The target is a bacterial 6-carboxy-5,6,7,8-tetrahydropterin synthase.

Target sequence: MLLRKEFTFDAAHNLVEYHGKCERLHGHTYKLAVTLKGIPDKEGMIIDFCEVSSLVREKVVSKLDHAYLNDIVPQPTAEYIARWVWEQVEEPLRRPNCTLWSVEVWETATSCAVLTAEDFDRA

Starting nanobody, numbered sequentially along the chain: QLQLVESGGGLVQAGGSMRLSCAASGSYSLNYMGWHRQAPGKQRELVAAIRLFSTKYDDSVKGRFTISRDNTKNTVYLQMNSLKVEDTAVYYCARILLSSGRAAYWGQGTQVTVSS

All structures and effects on binding are computed rather than measured, and may be mistaken.

The first candidate carries L98->Y in CDR3 and ranks lower than the starting design, which remains the parent sequence. Binder L98 rests against target W86 and F120, whereas the tyrosine variant cannot be placed reliably on the target. A larger, more rigid side chain may fit poorly beside these aromatic rings.

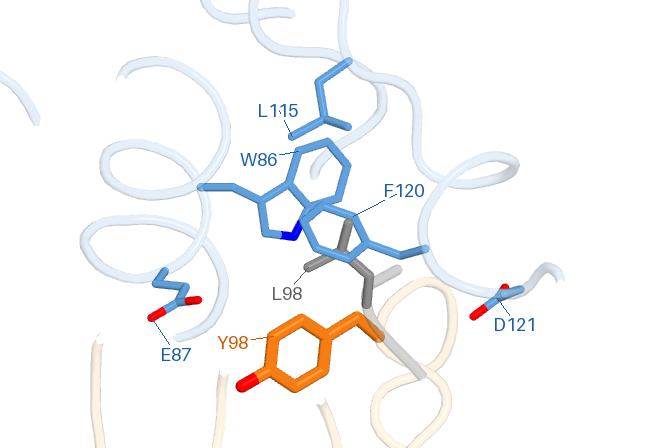
L98->Y is shown with the old side chain in gray, the new one in orange and target W86, E87, L115, F120 and D121 in blue. Each close-up shows one of several predicted models, with close polar atoms joined by dashes; the discussion ignores those that don't recur across predictions.

With S99->M, also in CDR3, the design comes out far behind in the prediction. The serine touches target A117 and hydrogen bonds to target D121. Methionine cannot replace that bond, which may contribute to the drop, although its own contacts are too uncertain to describe.

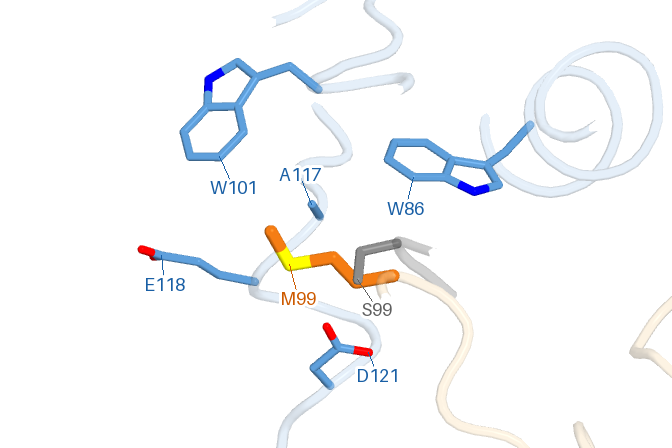
S99->M is shown with target W86, W101, A117, E118 and D121.

The mutation L98->I ranks about level with the parent sequence and is not kept. Isoleucine retains the contact with target F120 but gives up the one with W86, while binder R95 gains a hydrogen bond to the backbone of target A123. The position appears to accept another aliphatic residue of the same size.

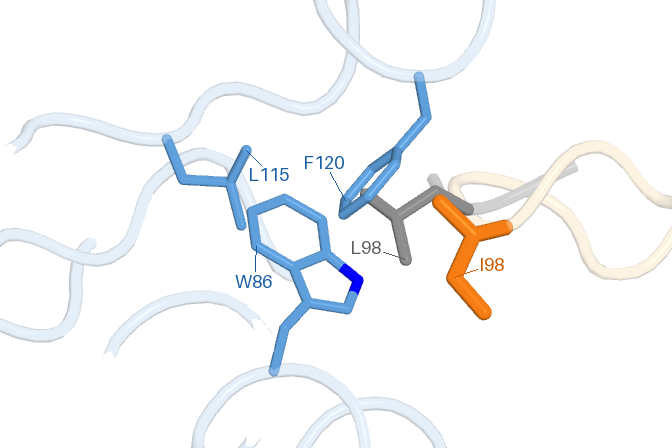
L98->I appears beside target W86, L115 and F120.

In CDR2, F53->H ranks far lower. The phenylalanine lies among target V73, P74, Y80, R83, W84 and E87, and its backbone hydrogen bonds to E87. The histidine variant has no dependable placement. Its smaller, more polar ring is probably a poor match for this largely hydrophobic patch.

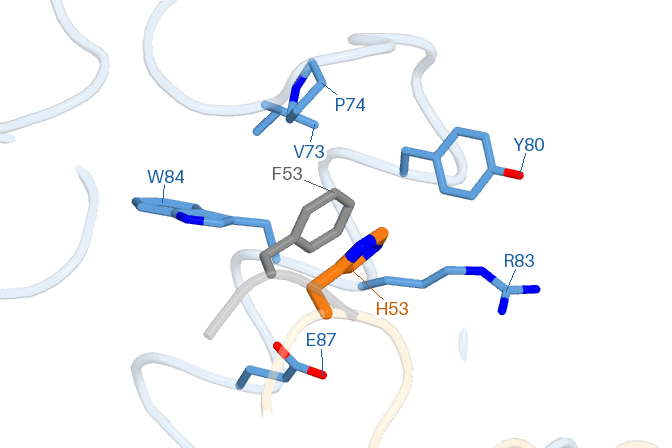
F53->H is drawn among target V73, P74, Y80, R83, W84 and E87.

The candidate with R51->I, in the same loop, falls far behind in the prediction. Binder R51 leans on target E87 and donates a hydrogen bond to its backbone. Isoleucine lacks both the reach and the polar tip for this, a plausible cause of the decline, but the model leaves the variant's position unresolved.

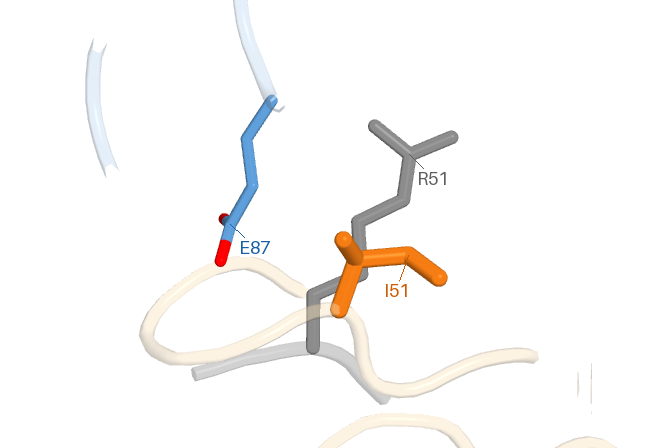
R51->I is shown near target E87, with the variant superimposed on the parent's pose.

A much lower rank follows L52->N. This CDR2 leucine sits against target Y80 and R83, with a backbone hydrogen bond to target E87. No trustworthy contacts emerge for asparagine. The tyrosine ring and the aliphatic stem of the arginine likely suit a nonpolar partner better than an amide.

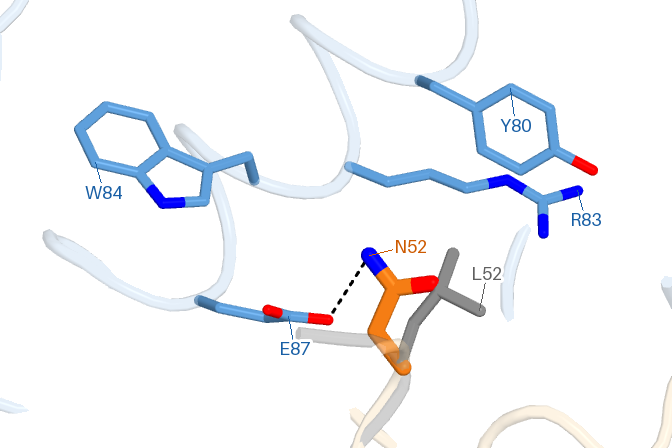
L52->N is shown with target Y80, R83, W84 and E87.

S99->K comes out behind in the prediction. It removes the serine that meets target A117 and bonds to target D121, and the resulting complex is poorly defined. A positive charge might seem suitable near an aspartate, but charge alone apparently does not make up for the serine's hydrogen bond.

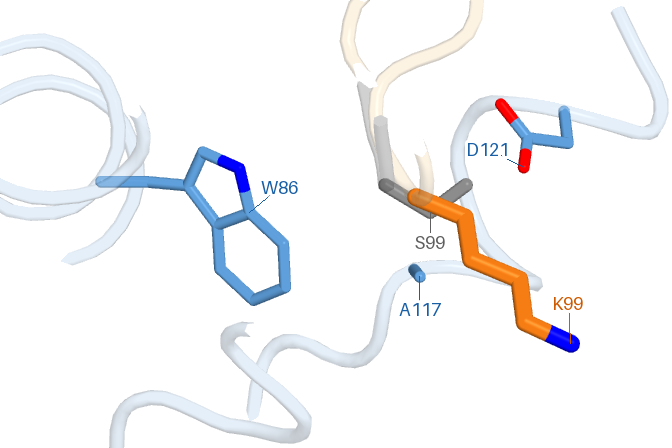
S99->K appears with target W86, A117 and D121.

The CDR1 mutation Y32->S ranks higher and enters the parent sequence. Tyrosine contacts target E87 and F120, while serine only grazes target R83. Other binder residues now engage R83, however: N31 through a backbone hydrogen bond and L98 through packing. Removing the bulky ring may let the surrounding loops settle against this target helix.

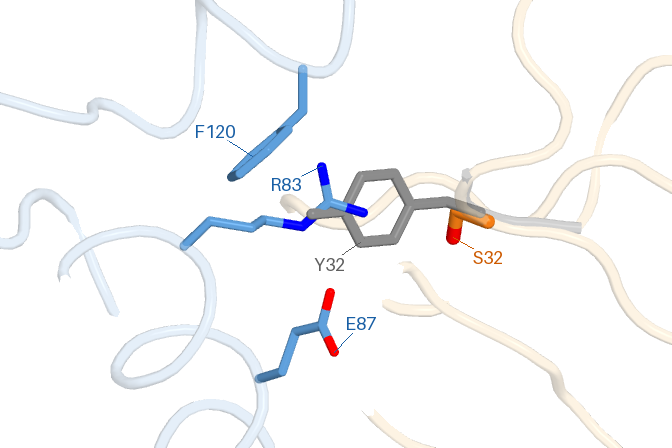
Y32->S is drawn with target R83, E87 and F120.

On this new background, F53->Y ranks lower. Phenylalanine occupies the patch formed by target V73, P74, Y80, R83, W84 and E87, and with tyrosine the binder's placement becomes doubtful. The residues differ only by a hydroxyl, so the patch may lack either the room or a bonding partner for that group.

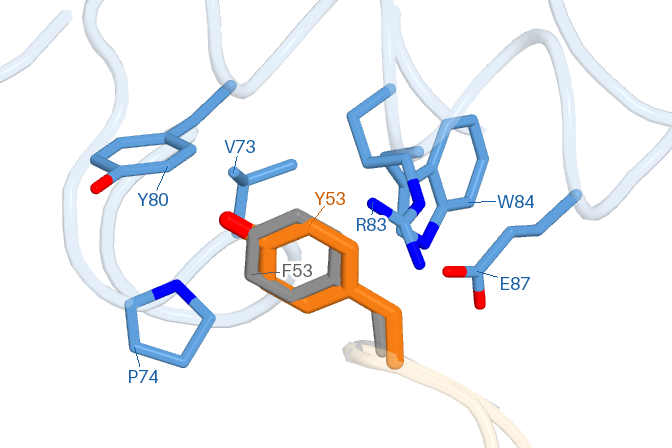
F53->Y is shown amid target V73, P74, Y80, R83, W84 and E87.

At the neighboring position, S54->N puts the candidate behind in the prediction. Serine hydrogen bonds to target E87 through both its backbone and its side chain, but asparagine preserves only the backbone bond. The short hydroxyl seems to meet the glutamate in a geometry that the longer amide does not reproduce.

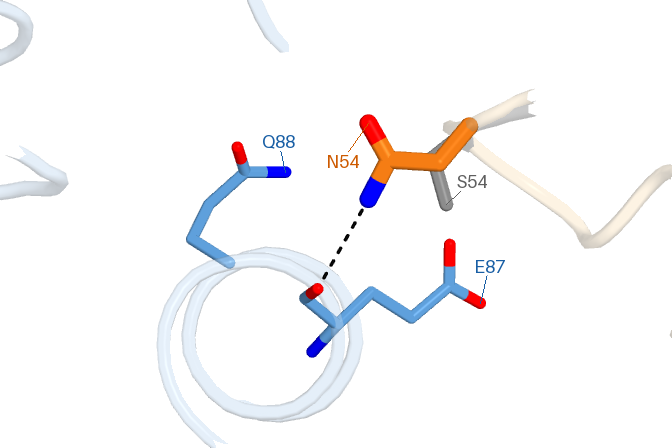
S54->N appears next to target E87 and Q88.

L98->Y, now combined with binder S32, again ranks lower. Here leucine contacts target R83 and F120 and makes a backbone hydrogen bond to W86. Tyrosine lies against target W86 and F120, bonds to E87 and adds a backbone bond to D121. It leaves target R83, however, and binder N31 also loses its bond to that residue. These losses may outweigh the new polar contacts.

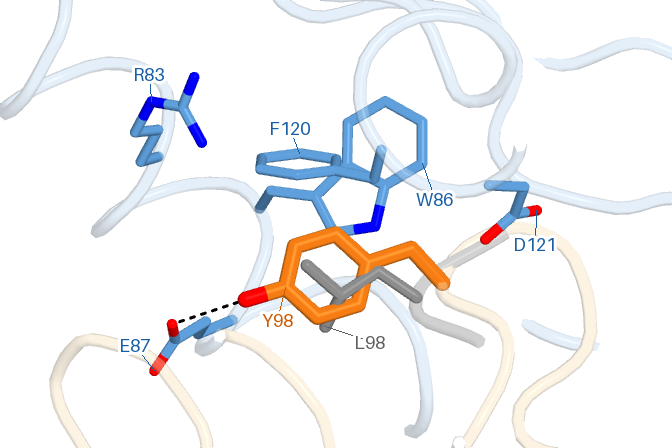
L98->Y is shown with target R83, W86, E87, F120 and D121.

The prediction places R51->Q far behind the parent sequence, in which the arginine lies along target E87. The glutamine variant yields no reliable arrangement, so its contacts cannot explain the result. A polar side chain seems insufficient here, and arginine's length or charge may matter beside this acidic helix.

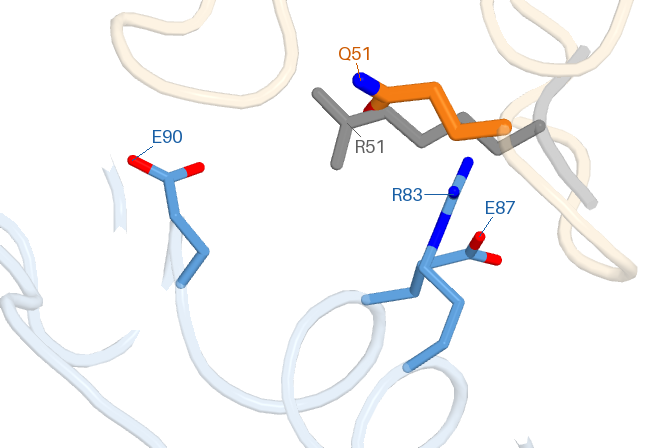
R51->Q is overlaid on the parent's pose, with target R83, E87 and E90.

S99->R comes out ahead in the prediction and is carried forward with Y32->S. In place of the serine's contacts with target A117 and D121, arginine lies against target W101 and hydrogen bonds to the backbone of L100, W101 and T116. Binder S27 gains a backbone bond with target A123, and binder Y28 both touches and bonds to target R122, while binder L98 loses contact with target F120. The flat guanidinium group can donate hydrogen bonds across a broad edge, which may explain why it fares differently from lysine and methionine, although those were tested before Y32->S.

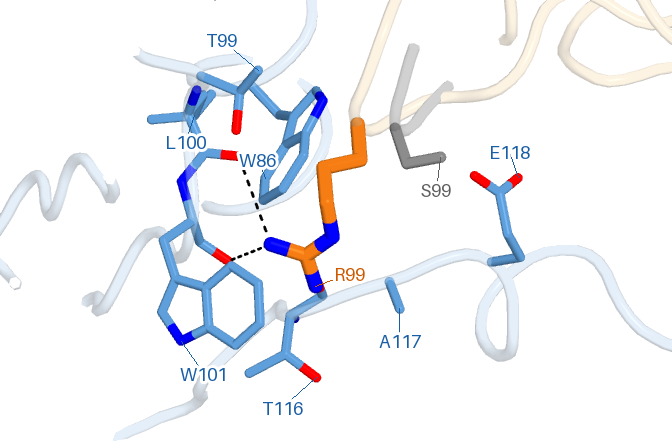
S99->R is drawn with target W86, T99, L100, W101, T116, A117 and E118.

Changing the same position again, R99->I, sends the design far down the ranking. The isoleucine side chain cannot supply arginine's bonds to the backbone of target L100, W101 and T116, and the variant's docking is uncertain. Together with the methionine result, this suggests that hydrophobic bulk is no substitute for well-placed donors here.

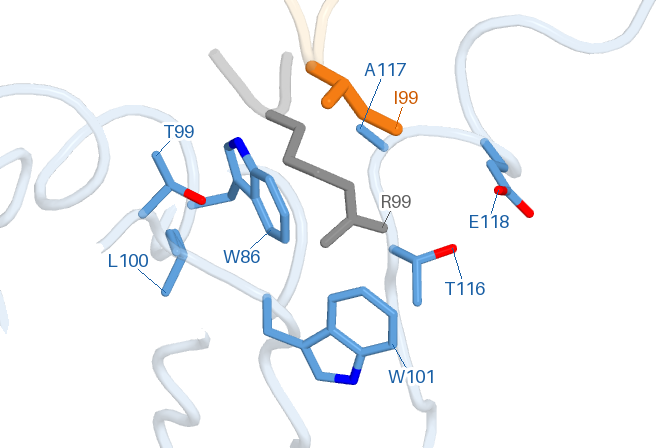
R99->I is shown among target W86, T99, L100, W101, T116, A117 and E118.

The R51->N candidate ranks far lower. In the current parent sequence, arginine contacts target E87 and forms a salt bridge with E90, despite lying near the like-charged target R94. Asparagine keeps only the E87 contact. Binder R99 gains contact with target A117, but binder Y28 and S29 lose their hydrogen bonds to target R122 and D121, and binder L52 parts from target F120. Arginine may therefore help hold the whole nanobody in position, consistent with the poor showing of each replacement.

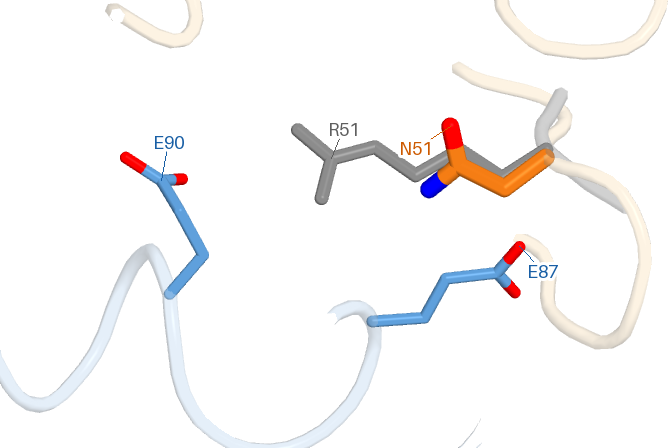
R51->N appears with target E87 and E90.

In CDR1, S27->L leaves the ranking essentially unchanged, and serine is retained. The backbone bond to target A123 disappears, and leucine finds no lasting partner. Binder Y28 lets go of target R122, and binder S29 loses its backbone pairing with target D121. In exchange, binder R95 bonds to the backbone of target F120 and R122, and binder L97 meets target D121. The gains in CDR3 appear to offset the losses in CDR1.

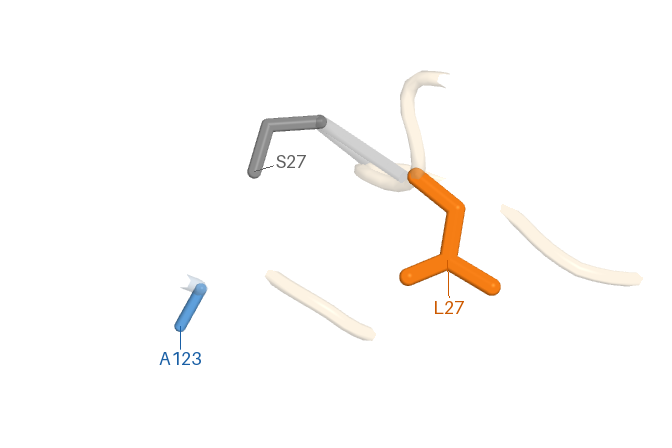
S27->L is shown with target A123.

With S100->G in CDR3, the candidate ranks higher and becomes the parent sequence. The backbone hydrogen bond to target R94 persists and is joined by one to target E90, while binder R99 gains contact with target T99. Glycine permits backbone angles that are difficult for serine, which may let the loop follow the target surface more closely.

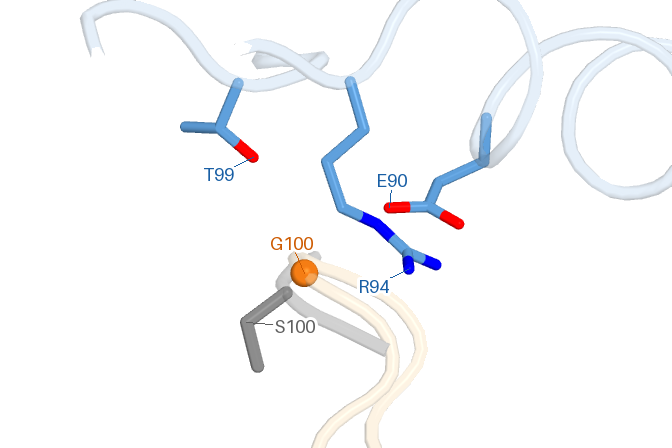
S100->G is drawn with target E90, R94 and T99.

L97->D, in the same loop, comes out far behind in the prediction. Leucine rests on target E118, whereas aspartate makes no persistent contact. Binder S27 loses its bond with target A123, and binder Y28 separates from target E118 and D121. New contacts of binder L98 with target F120 and binder R99 with target A117 do not compensate. Repulsion between the added carboxylate and target E118 is a likely contributor.

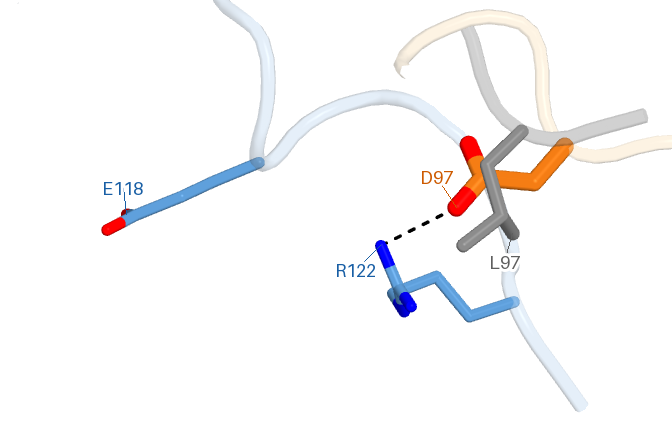
L97->D appears alongside target E118 and R122.

The best design overall carries Y32->S/S99->R/S100->G and comes out far ahead of the starting nanobody in the prediction, with a confidently modelled interface.

Final sequence: QLQLVESGGGLVQAGGSMRLSCAASGSYSLNSMGWHRQAPGKQRELVAAIRLFSTKYDDSVKGRFTISRDNTKNTVYLQMNSLKVEDTAVYYCARILLRGGRAAYWGQGTQVTVSS

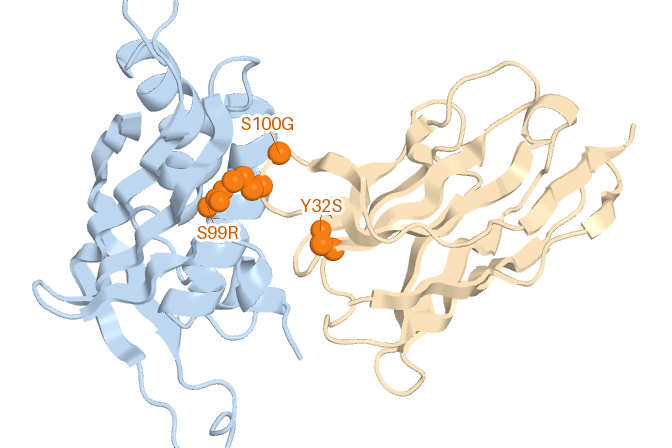
The whole final complex is shown with the target in pale blue, the binder in pale orange and the side chains that differ from the start as orange spheres.

The predictions favor a binder whose CDR2 grips the target helix around E87. Binder L52 and F53 supply nonpolar side chains for the patch around target Y80 and R83, and both bond to E87 through their backbones. A short hydroxyl at binder position 54 adds to that network. Arginine is strongly preferred at position 51 over every alternative tried. Binder K56 forms a salt bridge with target E91, although its importance is untested.

In CDR3, the predictions favor leucine at 97 against target E118, a medium aliphatic side chain at 98, arginine at 99 to reach the target backbone around W101, and glycine at 100 beside target E90 and R94. Binder R95, also never varied, pairs with target E118 and D121. In CDR1, a small residue is favored at 32, while binder S27, Y28, S29 and N31 engage the end of the target chain. Position 27 works through its backbone and tolerates leucine.

The changes to avoid, according to these predictions, are added polarity at binder positions 52 and 53, a shorter neutral residue at 51, an amide at 54, an acid at 97, tyrosine at 98, and a hydrophobic residue or lysine at 99.